# A nanobody against a Pedobacter DinB family protein

The starting design was a nanobody set against a helical face of a DinB family protein from Pedobacter, with CDR2 lying across the helices and CDR3 running along a neighbouring loop. All structures and binding effects here were computed, so experiments might show something different.

Target sequence: MNNQATDKIIEDTRIIRERFVELVDGLTIEQLNRIPAGFANNIAWNFGHIVISQQTLCYDRGGFKGVIDPAFIPKYARGSKPEGFISAVEIGELKQLAFSLTDRLATDLENGYFQGFQPFVTLFGMQVRNAAEAAAYSISHDHLHLGYAMAQRKIVR

Starting nanobody: EVQLQASGGGLVQAGGSLRLSCAASGSDFSDYSRAWYRQSPGKERELVAKSYGGYTDYADSVKGRFTISNDAAKNTVDLQMNSLKPEDTAVYYCNALRSPLLRPSGGKDNVWGQGTQVTVSS

Folding the sequences together gives this model.
């Protein structure tokens, strides 16, 4: 994938993450932690999930070591749910990581860090052949969870 | 180890401007957010501005007047302070913070520079 296509992926990632942060900033910490009727998780979890999942999709699933402490991955992994209150401090850390990890991903894509990327198939059956395709899929994943969080917002406001 | 050196403070009349600079030295900063805090006598240190991954946050009291910026070539984080008010008088500190959600690095996660005094006279 050429530099223009990679730049577009990173630019769009930053845009969707800005939109998610706007949603998060528009709510109290209590509202972010509320599990609405009919849901198994909350907005705080969905925000953490997209931050963690970019790392697992682009690094761990492809055979590379991401920078997130492995102890935190199960807290936000697919199939998990909030087991307790997610603090305003941790939300602030996730907001910072949403952008700094995207910058790290951009650098690693440009520098050819992902030589030997192990292809995988996503939950919905999409083949991911390299890290650039994983990064592009992560945009779609961010959109999915933003839409989910927007539905939750209608209840917790 | 990351080390921070703040400079650019001084005395200025209300309505004036100052530019603070924080030079970083040591190893890789890619995992650190950069911020400016301030502390007035008898008060807790408060966040003024934070920069991470090109995204910025500002305290409500300084929005529209202060701008945080990074210069990768000089490895600095600067705070441009315009339309200064007497209530902006404080010691200003730069900070670099590595998230505890990241794998341990072996170095300090929370690094502070020495303060620089800003005094705004009426």
């Amino acid at each position: 994938m050429n530099n223009q296509a990679t730049d577009k992926i990173i630019e769009d990632t930053r845009i969707i993450r800005e939109r998610f942060v706007e949603l998060v900033d528009g709510l109290t910490i209590e509202q972010l932690n509320r599990i609405p009727a009919g849901f198994a998780n909350n907005i705080a979890w969905n925000f953490g999930h997209i931050v963690i999942s970019q790392q697992t999709l682009c690094y761990d699933r492809g055979g590379f070591k991401g920078v997130i402490d492995p102890a935190f991955i199960p807290k936000y992994a697919r199939g998990s749910k909030p087991e307790g209150f997610i603090s305003a401090v941790e939300i602030g850390e996730l907001k910072q990581l949403a952008f700094s990890l995207t910058d790290r991903l951009a650098t690693d894509l440009e520098n050819g860090y992902f030589q030997g990327f192990q292809p995988f198939v996503t939950l919905f059956g999409m083949q991911v052949r390299n890290a650039a395709e994983a990064a592009a899929y992560s945009i779609s994943h961010d959109h999915l969870h933003l839409g989910y969080a927007m539905a939750q917002r209608k209840i917790v406001r | 180890e990351v080390q921070l050196q703040a400079s650019g403070g001084g005395l200025v009349q209300a309505g004036g401007s100052l530019r603070l600079s924080c030079a970083a030295s040591g190893s890789d900063f890619s995992d650190y957010s950069r911020a400016w805090y301030r502390q007035s006598p008898g008060k807790e240190r408060e966040l003024v501005a934070k920069s991470y991954g090109g995204y910025t946050d500002y305290a409500d009291s300084v929005k529209g007047r202060f701008t945080i910026s990074n210069d990768a070539a000089k490895n600095t984080v600067d705070l441009q302070m315009n339309s200064l008010k007497p209530e902006d008088t404080a010691v200003y500190y730069c900070n670099a913070l590595r998230s505890p959600l990241l794998r341990p690095s072996g170095g300090k996660d929370n690094v502070w520079g020495q303060g620089t005094q800003v005094t705004v006279s009426s």

Numbering is sequential along each chain, not by an antibody scheme. In CDR1, Asp31 formed a salt bridge with target Arg104, and Ser33 hydrogen-bonded to target Gln96. In CDR2, Lys50, Tyr52 and Tyr55 covered target Glu18, Val21, Lys95, Gln96 and Phe99. In CDR3, Ser99 and Pro100 met target Glu93, while Leu101 and Leu102 lay against hydrophobic side chains. The backbones of binder Leu101 and Arg103 paired with those of target Asp69 and Val67.

## The contacts around target Gln96 and Glu93

Design 1 carried S33T, and predicted affinity was essentially unchanged. Threonine kept serine's hydrogen bond to target Gln96 and added packing against it, without evident benefit. The starting sequence stayed the best design so far.

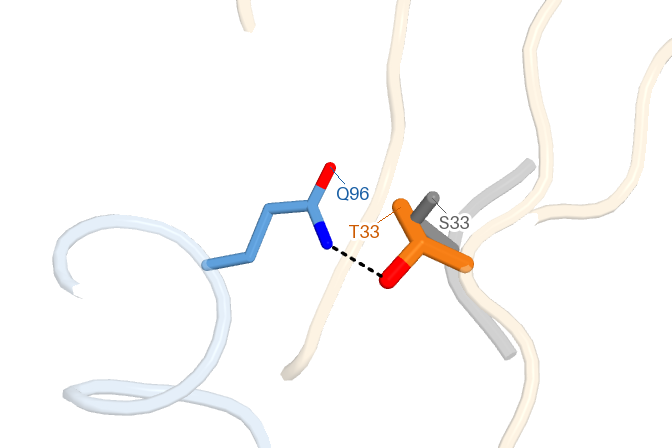
S33T beside target Gln96, with the old side chain gray, the new one orange and target residues blue. These views use one predicted model apiece and draw its polar contacts as dashes; the discussion ignores those that don't recur across predictions.

Design 2 combined Y52S, Y55H, S99V and R103I, and predicted affinity fell sharply. The nanobody could not be placed reliably. Shrinking both CDR2 tyrosines probably cost packing around target Phe99, valine lacked the hydroxyl that had bonded to target Glu93, and isoleucine lacked arginine's reach along the target loop.

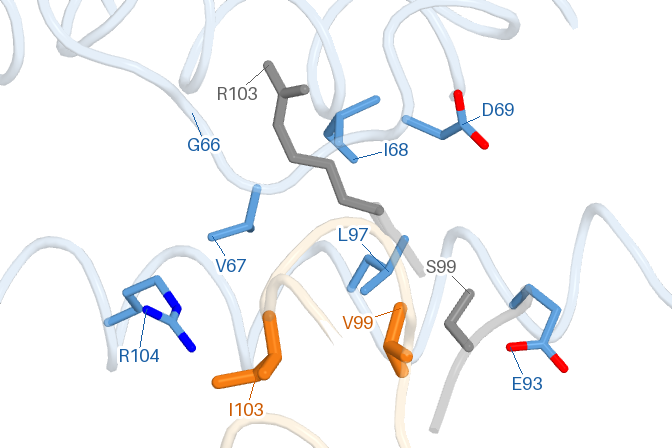
R103I and S99V, overlaid on the earlier pose near target Val67, Glu93 and Leu97.

In design 3, S30G, Y52F and P104R left predicted affinity about level. Binder Phe52 still lay against target Lys95 and Gln96 but lost Phe99, suggesting that the tyrosine hydroxyl was dispensable. Binder positions 30 and 104 went from marginal contact to none that lasted.

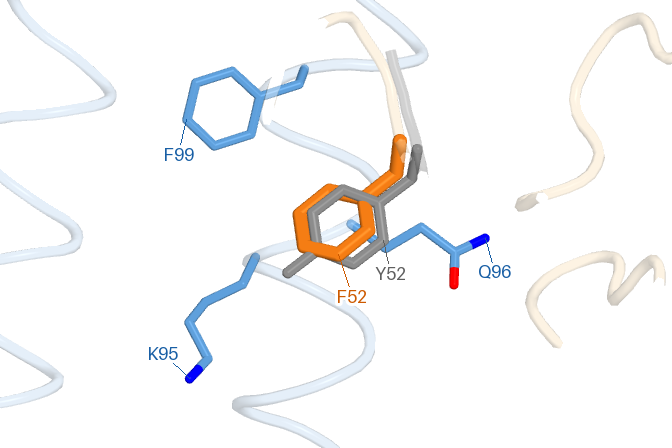
Y52F with target Lys95, Gln96 and Phe99.

Design 4, with S30G, Y52F and D57Y, was predicted to bind about as well as the start. The nanobody shifted, however: Phe52 moved to target Phe72 and Glu90, Tyr57 met target Ala71 and Pro74, and Gly30 made no stable contact. A new salt bridge from binder Lys50 to target Asp69 may have helped offset lost bonds to target Arg104 and Gln96. The substitutions were not kept.

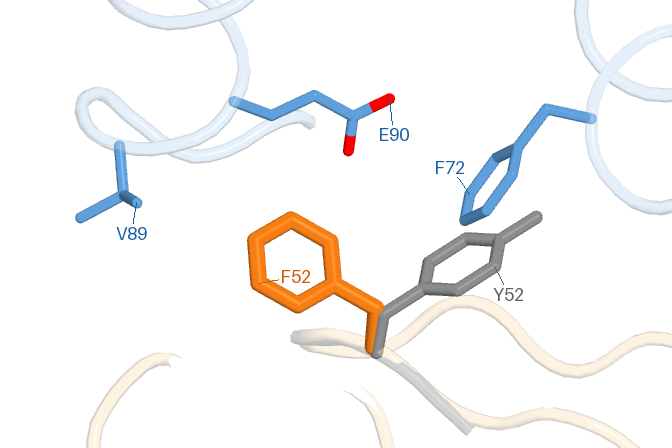
Y52F near target Phe72, Val89 and Glu90, with the old binder overlaid on the new pose.

## CDR2 and the surface around target Phe99

Design 5 introduced S33M, Y52F, G54R and Y55F, which together were expected to reduce affinity. Where glycine had only brushed target Asp103, Arg54 reached target Phe99 and formed a salt bridge with Glu18. But binder Met33 lost the hydrogen bond to target Gln96, and the rings at 52 and 55 covered less of the target. Those losses may have outweighed the new charge pair.

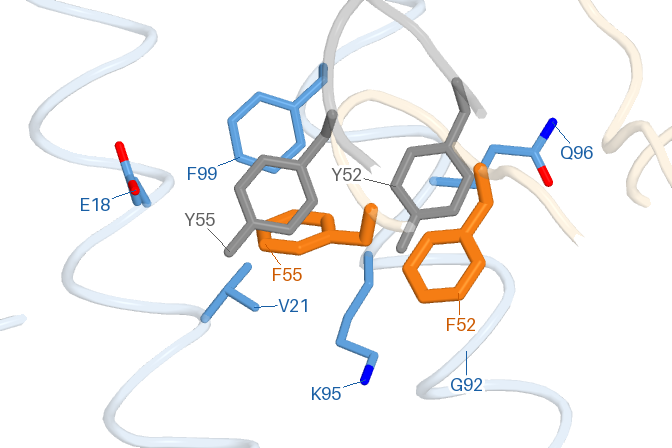
Y55F and Y52F among target Glu18, Val21, Gln96 and Phe99.

Design 6 carried Y52H, G53W and G54W, and predicted affinity fell. Replacing glycines that had hardly reached the target, Trp53 met target Ser100 and Asp103, and Trp54 met Val21 and Phe99. Meanwhile binder His52 only grazed target Gln96, binder Ser33 lost its hydrogen bond, and binder Tyr55 left target Glu18 and Phe99. The bulky rings seemed to displace existing contacts.

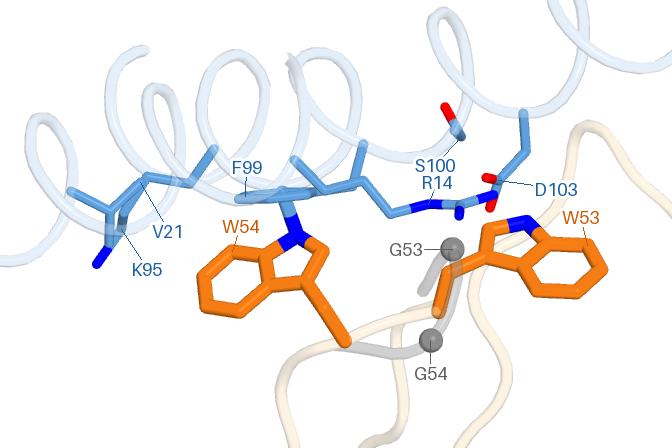
G53W and G54W with target Val21, Phe99, Ser100 and Asp103.

Y52F, Y55F and P104R, in design 7, were predicted to weaken binding. Both binder rings largely disengaged, Ser33 lost its bond to target Gln96, and the new arginine found no lasting partner. Only Y55F separated this from design 3, suggesting that the Tyr55 hydroxyl mattered in this setting.

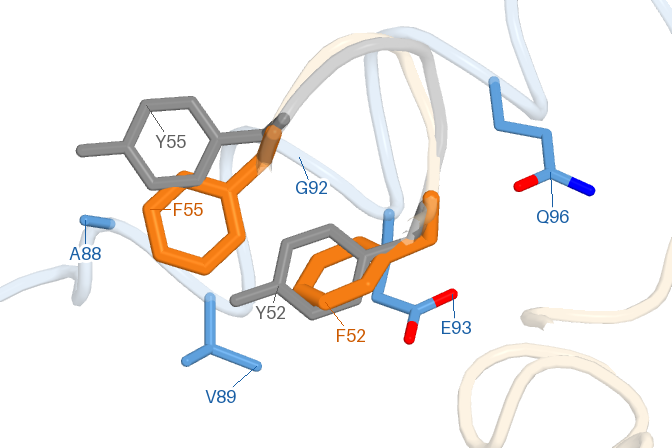
Y52F and Y55F near target Val89, Glu93 and Gln96, with the old binder overlaid on the new pose.

With S30W, Y52W and D57Y in design 8, predicted affinity fell steeply. No dependable pose emerged. All three substitutions added bulk, and tryptophan may have fitted poorly where Tyr52 had met target Lys95, Gln96 and Phe99.

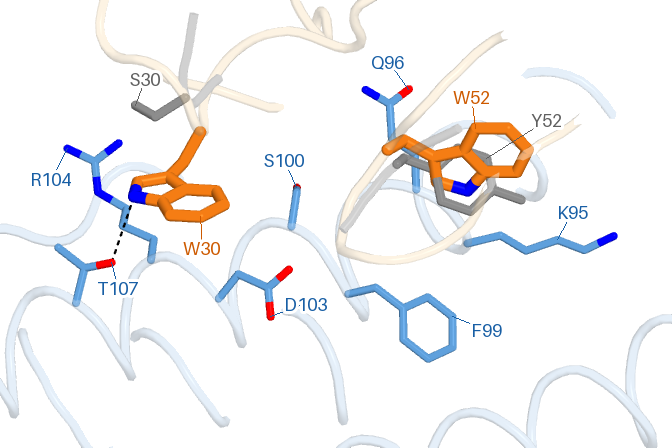
S30W and Y52W with target Lys95, Gln96, Phe99 and Arg104.

Design 9 made the single substitution G54Y, and predicted affinity held steady. Binder Tyr54 reached target Arg14, while binder Tyr55 traded packing on target Glu18 for a hydrogen bond to Asp25. Position 54 apparently had room for a large side chain, though size alone brought no gain.

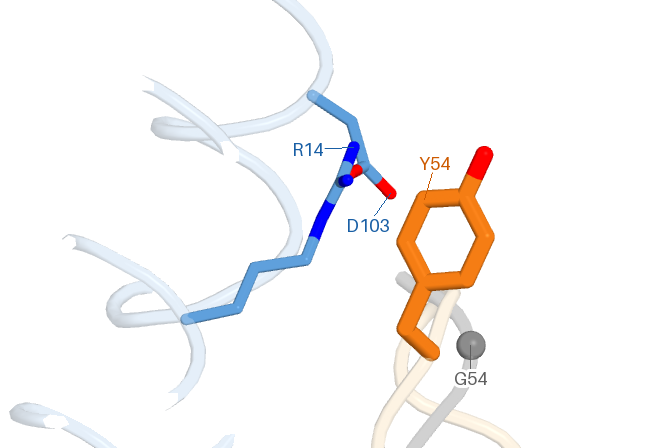
G54Y with target Arg14 and Asp103.

In design 10, Y55R, S99N and P100K were expected to reduce affinity greatly. Without a reliable pose, the new contacts were unknown. The substitutions removed the ring against target Val21 and Phe99 and altered both CDR3 residues just before binder Leu101, including a proline that may have held the loop in shape at target Glu93.

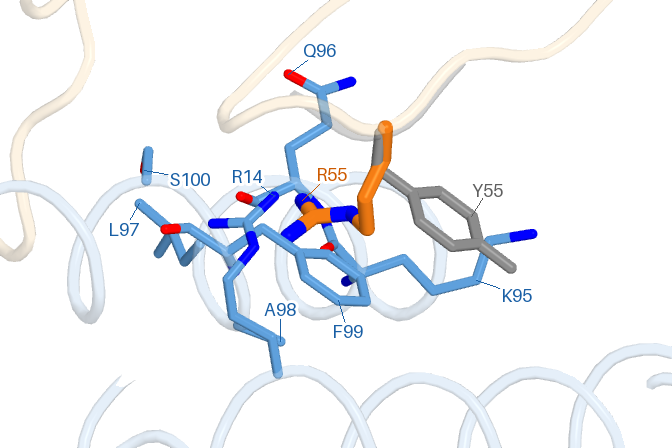
Y55R, overlaid on the earlier pose near target Arg14, Lys95 and Phe99.

Design 11 brought G54R, Y55F and L97Q to the starting sequence, and predicted affinity rose. Binder Arg54 formed a salt bridge with target Glu18 and lay against Phe99, while binder Phe55 covered target Val21, Lys95 and Phe99. This plausibly matched a positive charge to the acid and a nonpolar ring to the hydrophobic patch. Binder position 97 lost its faint contact with target Glu93.

Elsewhere, binder Lys50 gained a salt bridge to target Glu93, and binder Tyr32 gained a backbone hydrogen bond to target Gln96 as Ser33 lost its own bond. Binder Tyr52 moved from target Phe99 to Gly92. G54R and Y55F had also appeared in design 5, so their value seemed to depend on the accompanying substitutions. This became the best design so far.

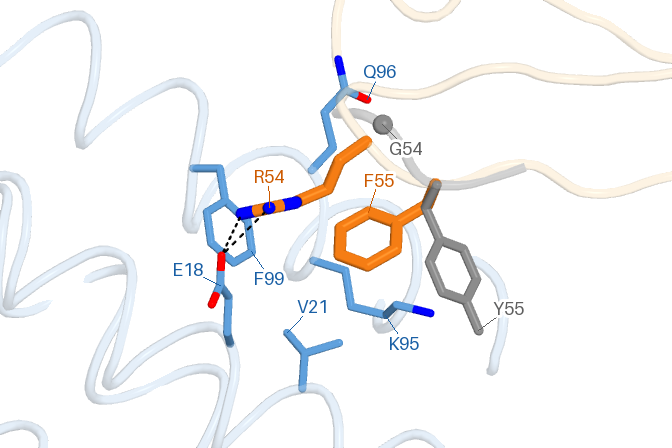
Y55F and G54R with target Glu18, Val21 and Phe99, with the old binder overlaid on the new pose.

## CDR3 at target Glu93 and Leu97

Design 12 added G53K, S99A and L102N, which were predicted to weaken binding severely. The complex could not be modelled with confidence. Alanine could not keep serine's hydrogen bond to target Glu93, and polar asparagine probably suited target Val67, Ile68 and Leu97 less well than leucine. Lysine may also have crowded the CDR2 turn.

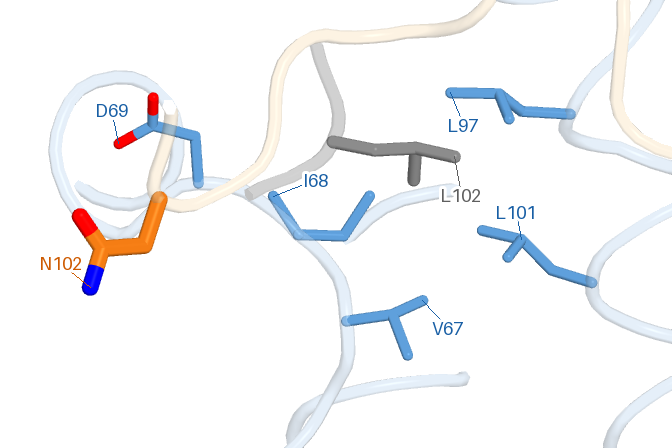
L102N, overlaid on the earlier pose near target Val67, Ile68 and Leu97.

For design 13, with D31E, Y52H and S99Q, predicted affinity fell far below that of design 11. Its placement was uncertain. Longer side chains at binder positions 31 and 99 may have misaligned the bonds to target Arg104 and Glu93, while histidine offered a smaller ring to target Gly92 and Gln96.

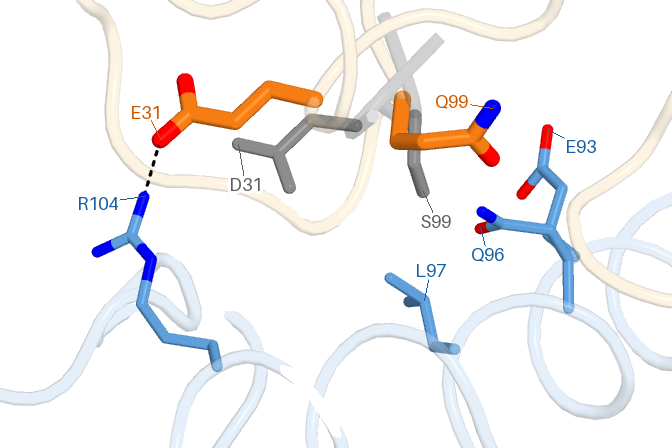
S99Q and D31E with target Glu93, Leu97 and Arg104.

Design 14 carried S99T alone and was expected to enhance affinity. Threonine kept the hydrogen bond to target Glu93 and the contact with target Leu97, and also packed against Glu93, plausibly through its extra methyl group. Binder Leu101 gained target Glu90. These gains apparently outweighed losing the Lys50 salt bridge and some packing by binder Pro100 and Leu102, and bringing binder Arg54 near the like-charged target Arg14. S99T was carried forward.

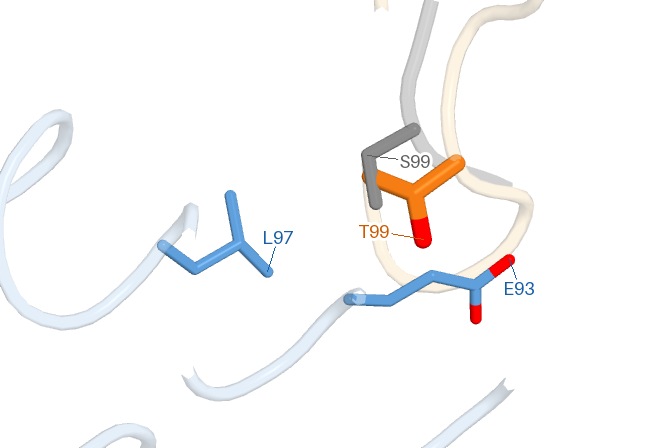
S99T with target Glu93 and Leu97.

## CDR1, CDR2 and the helix bearing target Gln96

Design 15 combined S30G, Y52F, D57Y and the reversion T99S, and was predicted to strengthen binding. Unlike the aspartate it replaced, Tyr57 rested on target Ala88 and Val89, a nonpolar surface suited to a ring. Binder Phe52 kept target Gly92 and Gln96 and added Val89 and Glu93. Binder Gly30 stayed peripheral, and Ser99 retained only its hydrogen bond.

Binder Lys50 and Pro100 regained target Glu93, binder Asp31 lost its salt bridge, and binder Arg54 drew away from target Arg14 and Phe99. The first three substitutions had been neutral in design 4, so their joint benefit probably depended on those from design 11. This became the best design so far.

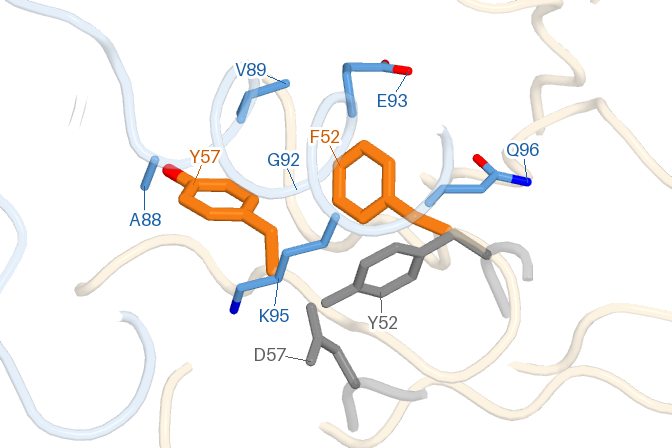
Y52F and D57Y along target Ala88, Val89, Gly92, Glu93 and Gln96.

With G30D, S33L and F52W in design 16, predicted affinity fell. Binder Trp52 kept phenylalanine's packing partners and added a hydrogen bond to target Glu93. Binder Leu33 remained marginal, and Asp30 had no lasting contact. The contacts did not explain the decline.

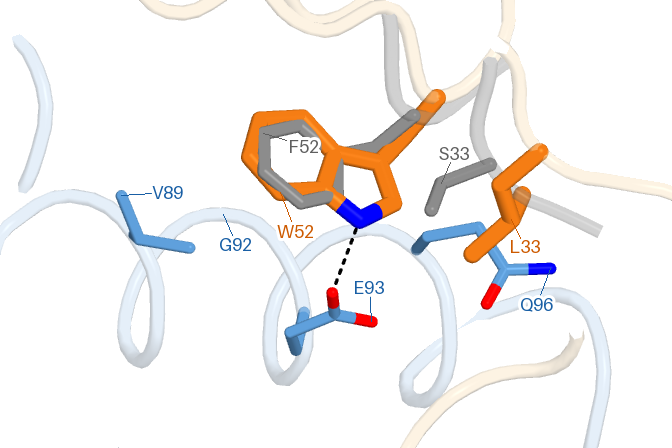
F52W and S33L with target Val89, Gly92, Glu93 and Gln96.

Y32Q, the only substitution in design 17, was expected to reduce affinity sharply. Binder Tyr32 had merely grazed target Gln96, and glutamine made no persistent contact. So small a change hardly explained the result; the ring may instead have supported the nanobody's own loops.

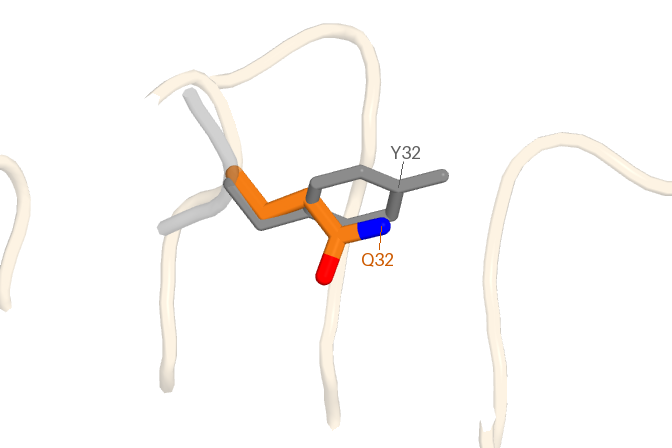
Y32Q, with the old binder overlaid on the new pose and no target residue close enough to draw.

## CDR3 along the target loop

Design 18 carried D31N, S99Y, L102I and P104D, and predicted affinity fell greatly. No trustworthy pose was obtained. Tyrosine may have been too large for serine's place at target Glu93, and isoleucine's branching may have fitted target Val67 and Leu97 poorly. Binder positions 31 and 104 had been peripheral, though Asp104 could have repelled target Asp69.

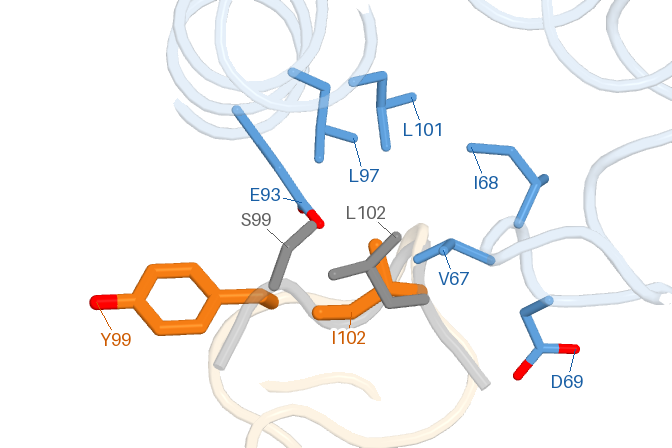
L102I and S99Y with target Val67, Ile68, Glu93 and Leu97.

## The whole interface

Design 15 was the best overall, with predicted affinity far above the start and a confidently modelled interface. It carried S30G, Y52F, G54R, Y55F, D57Y and L97Q.

Final nanobody: EVQLQASGGGLVQAGGSLRLSCAASGSDFGDYSRAWYRQSPGKERELVAKSFGRFTYYADSVKGRFTISNDAAKNTVDLQMNSLKPEDTAVYYCNAQRSPLLRPSGGKDNVWGQGTQVTVSS

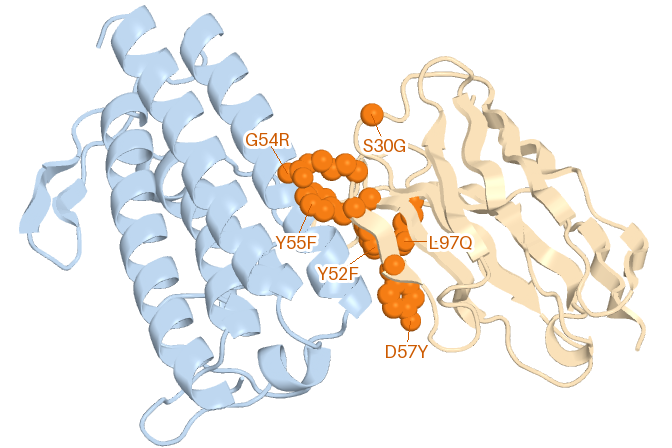
The final complex, with the target pale blue, the binder pale orange and side chains that differ from the start as orange spheres.

The predictions favored an aromatic CDR2 spread along the target helix: Tyr57 at target Ala88 and Val89, Phe52 from Val89 to Gln96, and Phe55 at Val21 and Phe99. Beside these rings, positive binder Lys50 and Arg54 paired with target Glu93 and Glu18. The CDR2 substitutions helped in combinations, and none was shown to help alone.

In CDR3, the predictions favored a small hydroxyl side chain at position 99 facing target Glu93, with threonine ahead of serine in the one direct comparison. The preferred designs kept binder Pro100, the nonpolar Leu101 and Leu102 around target Leu97, and Arg103 along the target loop. They also kept binder Tyr32, despite its slight contact. The predictions argued against glutamine there, and against combinations that put serine, histidine or tryptophan at binder position 52, enlarged Gly53, or replaced the small hydroxyl side chain at 99.